Engineer: The target is a bacterial lipocalin-like domain-containing protein.

Target sequence: MTNPLDGKYRITSTTSYQGPIEKRSDGETEIRDGKTSRIDDAKCKWTSTFEILNDNEVKMTSVADPTNSAIDFLLTAPDGTPTREVTTYVANLKLSRKGDDKIQMSGQIHYGSDVVFLTMRKIGP

Starting minibinder: SERLTEEELRARLRRIGVTPVLPGAEDSDIPGVLAYYLAPGTDEAAAMDLITRLSRVRAERRRRQ

Backbone model:
Amino acid sequence: MTNPLDGKYRITSTTSYQGPIEKRSDGETEIRDGKTSRIDDAKCKWTSTFEILNDNEVKMTSVADPTNSAIDFLLTAPDGTPTREVTTYVANLKLSRKGDDKIQMSGQIHYGSDVVFLTMRKIGP
Amino acid sequence: SERLTEEELRARLRRIGVTPVLPGAEDSDIPGVLAYYLAPGTDEAAAMDLITRLSRVRAERRRRQ
Repeated sequence: MTNPLDGKYRITSTTSYQGPIEKRSDGETEIRDGKTSRIDDAKCKWTSTFEILNDNEVKMTSVADPTNSAIDFLLTAPDGTPTREVTTYVANLKLSRKGDDKIQMSGQIHYGSDVVFLTMRKIGP
Repeated sequence: SERLTEEELRARLRRIGVTPVLPGAEDSDIPGVLAYYLAPGTDEAAAMDLITRLSRVRAERRRRQ
């Protein structure tokens, strides 16, 4: 099954968090069949899906599943409170697309009053 | 319990071993969830209380702006 957004992407992110923060989010990912999946260092499972809404918008739904994660790690829910439960984040990303090779998506994820800004730029098939 | 400023709450979190992180994917991920790492031995209940209070103070500040 092929999705128009499938490919390899460079991810960059920044945050509005006031104060020191350890940044670990720059990297590469792959979208296959409109999805990506990983297990982070704390054994939290992350699954994201991407739905093209129109020529300029993609809905990204990301689910963090900390069921098997270490007890030394707390997620921040969309309302800003700490949690150890399965948590879902939804962001509408601005889509800039020219064919299959030039794709960029950018947007924001809210954690209460803090925001993470992200950009995904396709770098390969 | 006393009312603490945003800065005081962050300082207390740091003192008890709570580090805010942007957990990323070294090998593939969609970004950039704000989370908190608790150093070994950190009192989780205290961490959750302080993080919750920080969120509340930030929400109140936003409403005034």

Analyst: All structures and effects here are computed, not measured, with each outcome resting on a prediction of the interface.

Engineer: The first step is L34E, in a binder loop.

Analyst: It ranks worse than the starting design, our reference. The leucine rests against target Y17, Y111 and D114. Glutamate keeps the backbone hydrogen bonds to target T76 but loses that packing, and its charge probably sits poorly near aromatic rings and an aspartate.

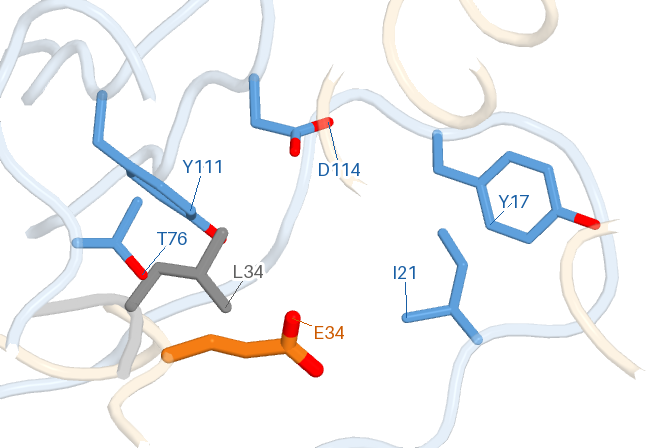
L34E, with the old side chain gray, the new one orange, and target Y17, T76, Y111 and D114 blue. Dashes in these pictures mark polar contacts in a single prediction; the text follows the consensus of the predictions, so the two can differ.

Engineer: What about L38M in the second strand, with E44D, T52I and R62L in the second helix?

Analyst: The predicted effect is strongly negative, and no reliable binding arrangement emerges. In the reference, L38 lies against target D72 and L74, E44 forms a salt bridge with target R84, and R62 hydrogen-bonds to target S113. Disturbing any of these could be responsible.

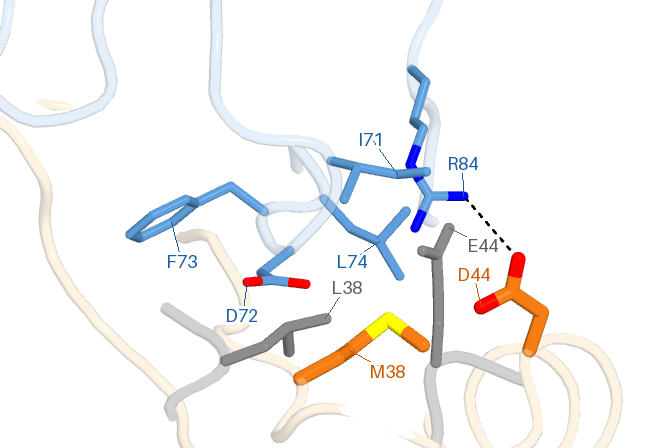
L38M and E44D beside target D72, L74 and R84.

Engineer: And R10I, P20F, D27Y and L34I?

Analyst: That variant is predicted to bind more weakly. In the first helix, isoleucine cannot keep R10's hydrogen bond to the backbone of target Q18. F20 adds contact with target P20, Y27 reaches target R24, and I34 leaves target Y17 while gaining V116. The new contacts evidently don't compensate.

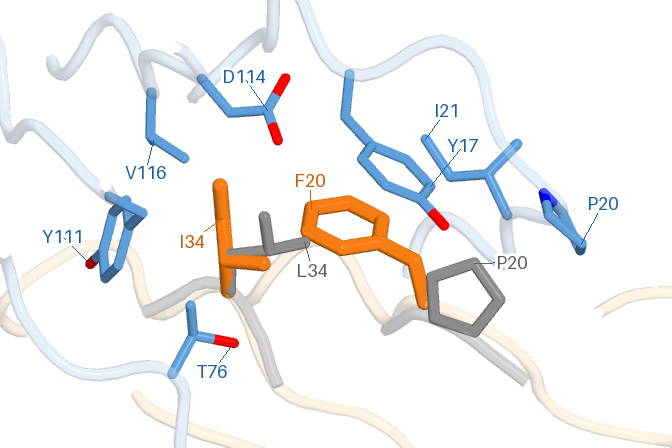
L34I and P20F near target Y17, P20, I21 and V116.

Engineer: Suppose L34I comes with R10Q, P20I and L22F.

Analyst: This ranks worse too. In the loop, F22 spreads over more of the target, including S13 and I21, but L22's backbone hydrogen bonds to target E22 and R24 disappear. Q10 bonds to target Y17 instead of Q18. No single mutation can be blamed.

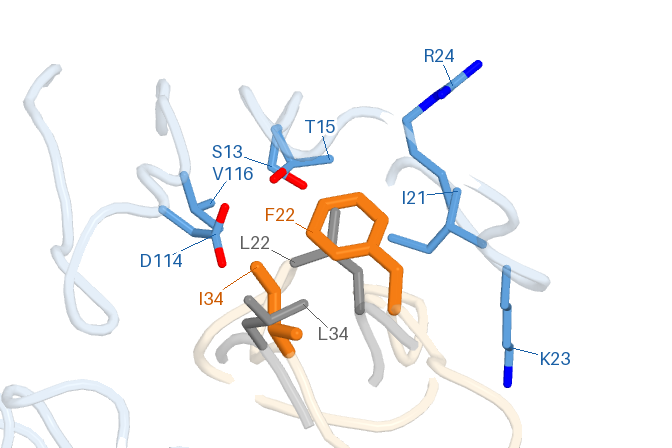
L22F and L34I with target S13, T15, R24 and V116.

Engineer: Next come E26I, D29A and E44R.

Analyst: They are predicted to destabilize the complex greatly, leaving the binder's placement uncertain. Alanine removes D29's salt bridge to target R38, and R44 would face target R84 with a like charge. Both may contribute, while E26 had only grazed the target.

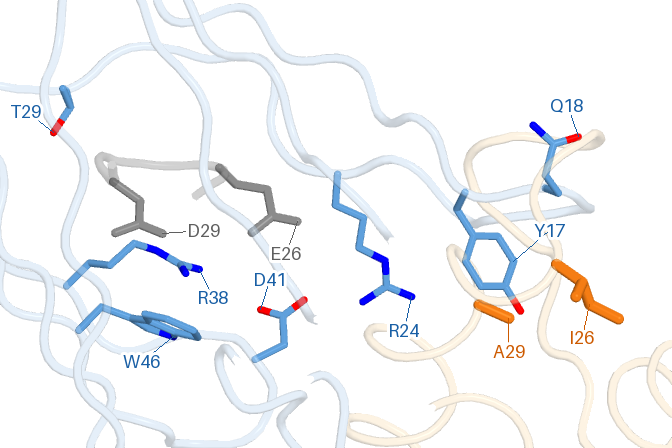
D29A and E26I laid onto the earlier design's pose, with target R24, R38 and D41.

Engineer: What does D29F do alone?

Analyst: It is predicted to bind more tightly and becomes the reference. This loop residue gives up target R38 and settles among target I11, T29, T36, W46, S48, F50, M60 and M120. Burying a ring in that largely hydrophobic pocket apparently outweighs losing both the salt bridge and the backbone bonds from binder P20 and L22.

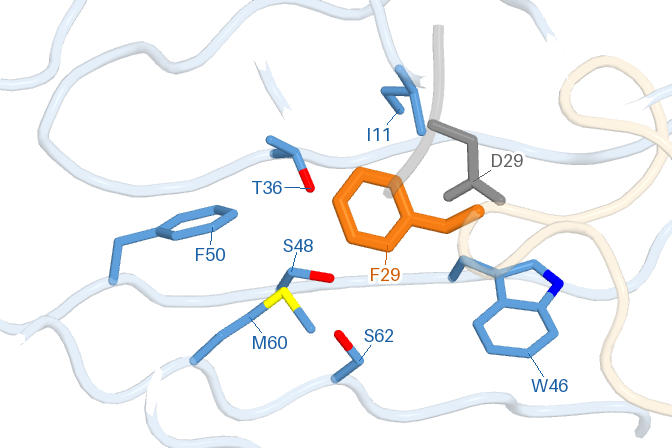
D29F among target I11, W46, F50 and M60.

Engineer: From there, D27N, L34I and E44P?

Analyst: The predicted effect is negative. N27 meets target D40, and I34 adds target D114 and V116, but P44 loses the salt bridge to target R84. That loss is a plausible cause, though it isn't isolated.

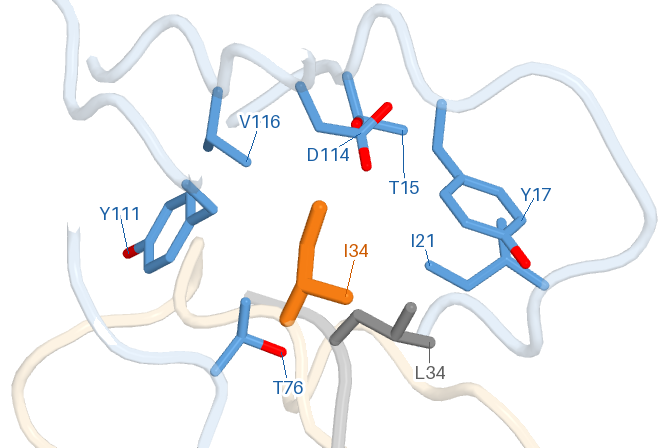
L34I beside target Y17, Y111, D114 and V116.

Engineer: How about just D27L?

Analyst: It ranks far worse, with no dependable model of the complex. D27 has no lasting contact with the target, so the contacts don't explain this. Perhaps aspartate helps shape the loop that presents binder F29.

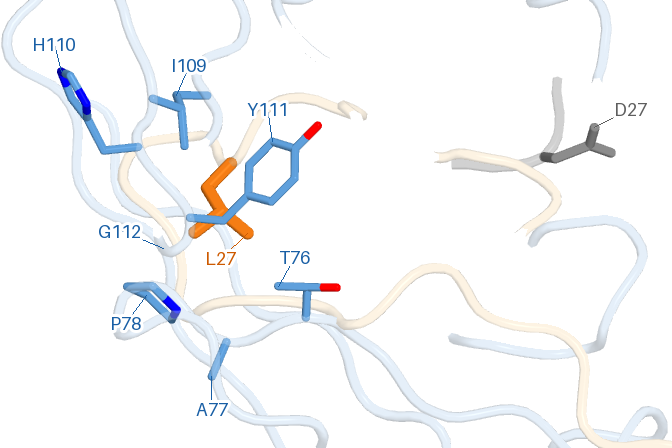
D27L laid onto the earlier design's pose, with target T76, I109 and Y111.

Engineer: Take I30P, A35I, S55R and R58W together.

Analyst: They are predicted to stabilize the complex, and all carry forward. P30 keeps the contacts with target W46, S62 and I109, possibly stiffening the loop, and I35 stays against target L75. In the second helix, R55 reaches target T76 and Y111 and takes over R58's salt bridge to target D114, while W58 remains against target Y17. The credit belongs to the set.

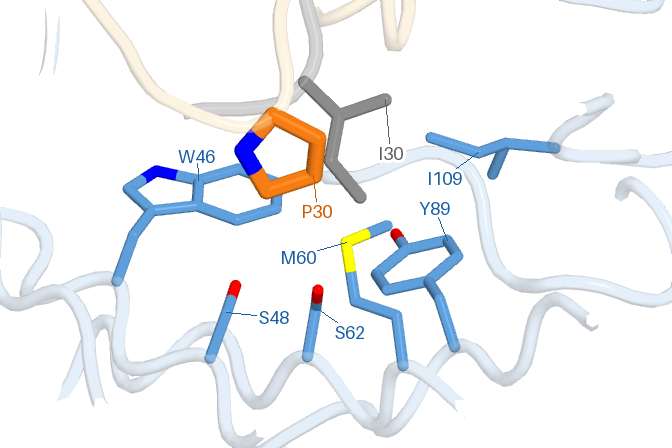
I30P against target W46, S62 and I109.

Engineer: Now R10Y, E26D and F29K.

Analyst: Predicted binding is much weaker. K29 abandons the pocket for a salt bridge with target D40, probably because burying its charge would be costly. Hydrogen bonds from binder position 10 to target Y17 and from position 26 to target R38 also go, so lysine may not be the whole cause.

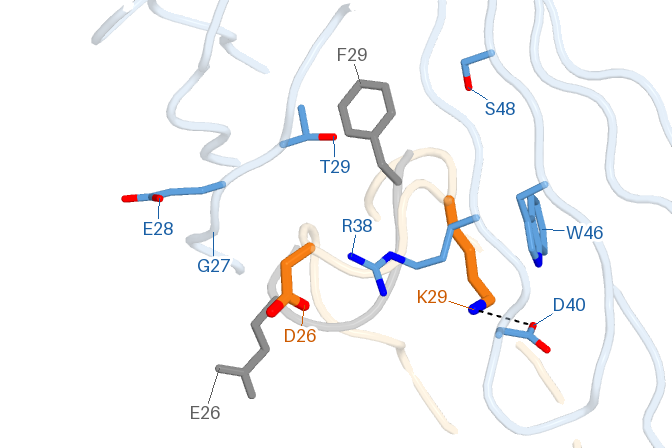
F29K and E26D near target R38, D40 and W46.

Engineer: What happens with L22Y?

Analyst: The design ranks worse. Tyrosine hydrogen-bonds to target T15 and touches Y17 and K23, but leaves I21. Binder R10 also loses its bond to target Y17, and binder A25 and F29 shed some packing, suggesting that the larger ring unsettles its surroundings.

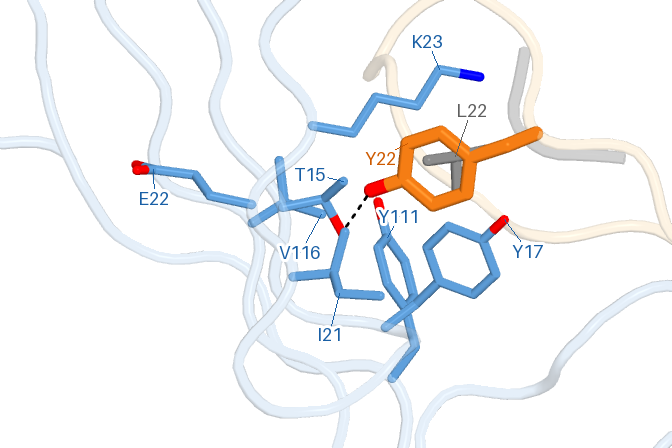
L22Y beside target T15, Y17, I21 and K23.

Engineer: And P30R, I35E, R55Q and A59Q?

Analyst: The predicted effect is severely negative, and the binder finds no convincing position. Charges replace nonpolar side chains facing target W46, I109 and L75, and glutamine cannot form R55's salt bridge to target D114. Any of these might be costly; A59 hardly met the target.

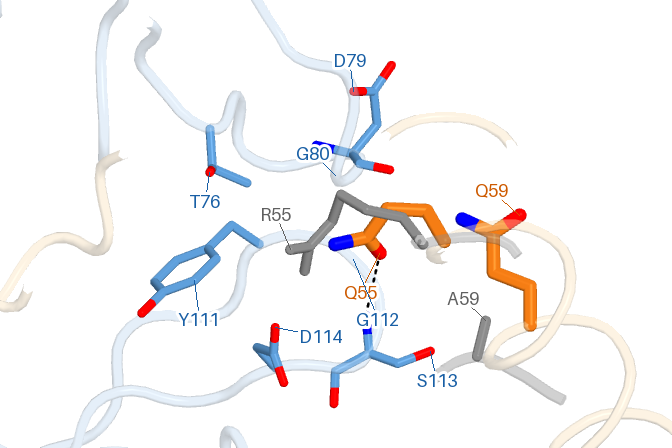
R55Q and A59Q near target Y111, S113 and D114.

Engineer: Consider V33P, Y37A, M48R and R55A.

Analyst: This is predicted to bind more weakly. P33 loses target Y89, A37 gives up packing on target A42, I71 and F73, and A55 loses the bonds to target G80, Y111 and D114. Trimming those large side chains likely outweighs R48's new hydrogen bond to the backbone of target P82.

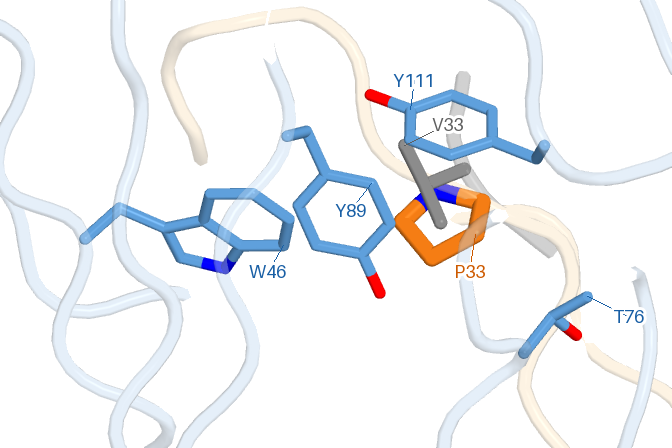
V33P with target W46, Y89 and Y111.

Engineer: What of V21I, A25H, S28A and L38V?

Analyst: They rank worse. V38 keeps leucine's contacts, and positions 21 and 28 were marginal already. H25, however, loses alanine's packing on target I11 and D26 and its backbone bond to target S25. This part of the loop may need a small residue to lie close.

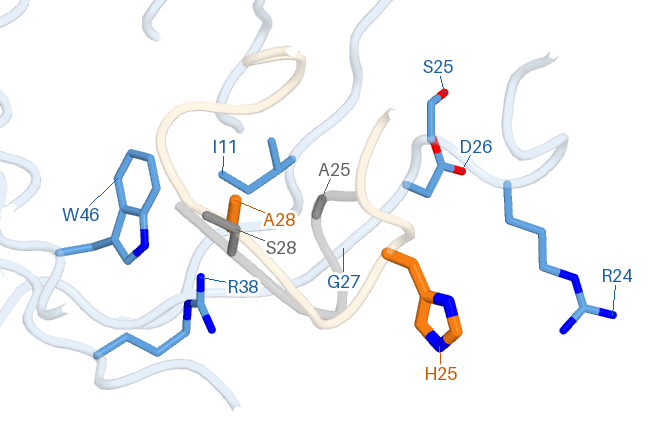
A25H and S28A near target I11, S25, D26 and R38.

Engineer: Then I35P, Y36H, L38F and A59G?

Analyst: Heavy destabilization is predicted, with no trustworthy bound structure. Most of these alter the second strand, which pairs with the backbone of target D72 and L74. Proline may distort that strand, and glycine may loosen the second helix, but their effects can't be separated.

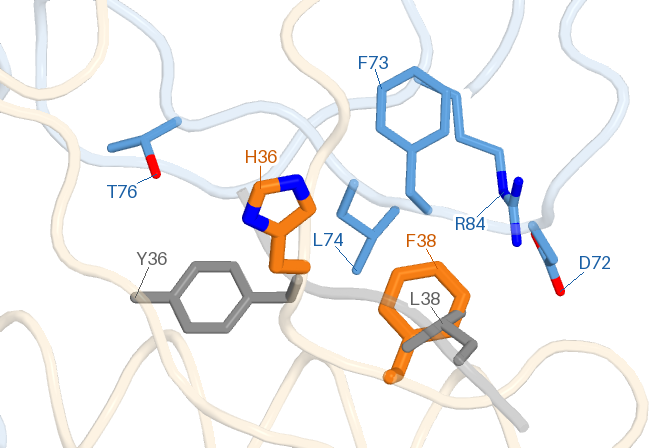
Y36H and L38F laid onto the earlier design's pose, with target D72, F73 and L74.

Engineer: How do F29P, L34I and E44D fare?

Analyst: They rank about the same, so the reference stays. P29 retains much of the pocket, including target I11, M60 and M120, and gains a backbone bond to target S48. I34 loses its packing, while D44 keeps the bridge to target R84 despite nearing target D72. An aromatic ring at 29 therefore seems optional.

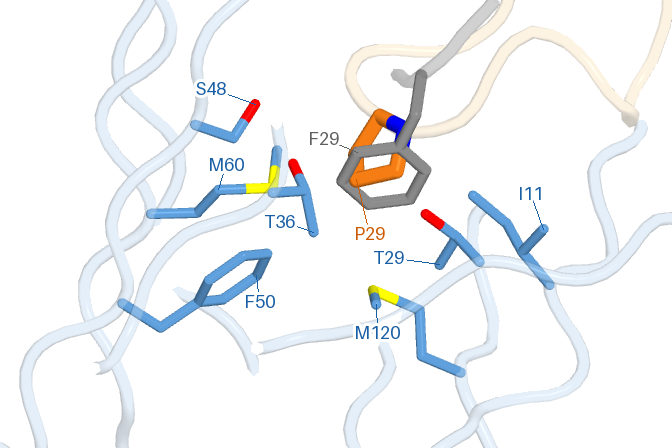
F29P among target I11, S48, M60 and M120.

Engineer: What about P20I, L34W and M48R?

Analyst: The combination is predicted to bind more tightly and becomes the reference. W34 keeps target Y17 and the backbone bonds to T76, though it leaves Y111. R48 preserves packing on target L74 and P82 and hydrogen-bonds to the P82 backbone, despite the like charge of target R84 nearby. I20 makes no steady contact. Which mutation drives the gain is unresolved.

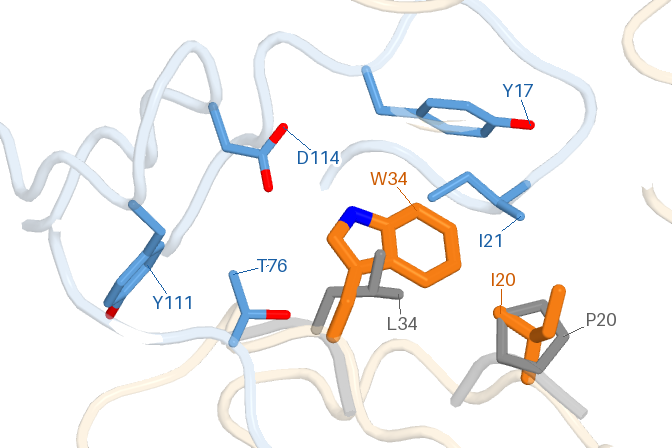
L34W and P20I near target Y17, I21, T76 and Y111.

Engineer: And G32Y, in the loop?

Analyst: The predicted effect is essentially neutral, and glycine stays. Tyrosine adds packing on target S13, T14, T15 and V116, but binder F29 loses target T29 and T36. The gain and loss may cancel.

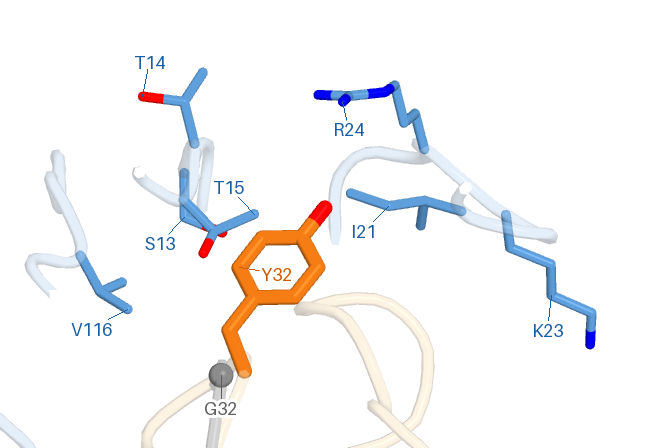
G32Y against target S13, T14, T15 and V116.

Engineer: Which design is best overall?

Analyst: The one carrying P20I, D29F, I30P, L34W, A35I, M48R, S55R and R58W. It ranks far better than the start, with a confidently predicted interface.

Final sequence: SERLTEEELRARLRRIGVTIVLPGAEDSFPPGVWIYYLAPGTDEAAARDLITRLRRVWAERRRRQ

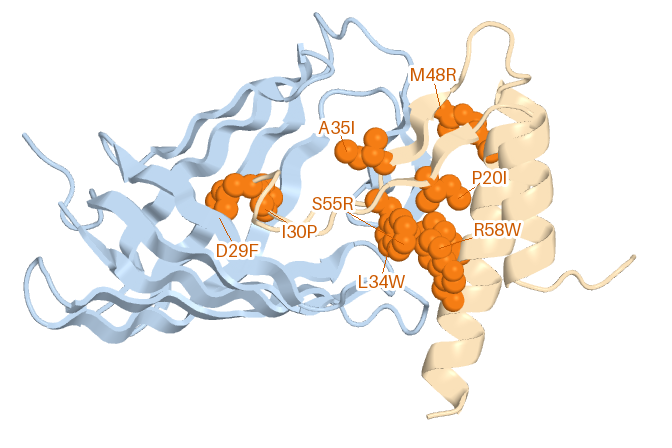
The final complex, with the target pale blue, the binder pale orange and side chains that differ from the start as orange spheres.

Engineer: So what does this target want from a binder?

Analyst: The predictions favor a nonpolar residue at binder position 29, filling the pocket around target I11, M60 and M120. Phenylalanine there is the only gain traced to a single mutation. Around it, they favor a small residue at 25, and nonpolar ones at 30 and 33 against target W46 and at 34 against target Y17.

They also favor an intact binder strand from 35 to 38, pairing with target D72 and L74 and laying hydrophobic side chains on target I71, F73 and L75. On the second helix, the preferred pattern is an acid at 44 for target R84 and arginine at 55 for target D114, though that evidence comes from combined mutations.

Avoid charges at 29, 30, 34 and 35, proline in that strand, aromatic rings at 22, and leucine in place of D27. Extra contact alone is a poor guide, especially when it comes with a looser fit in the pocket.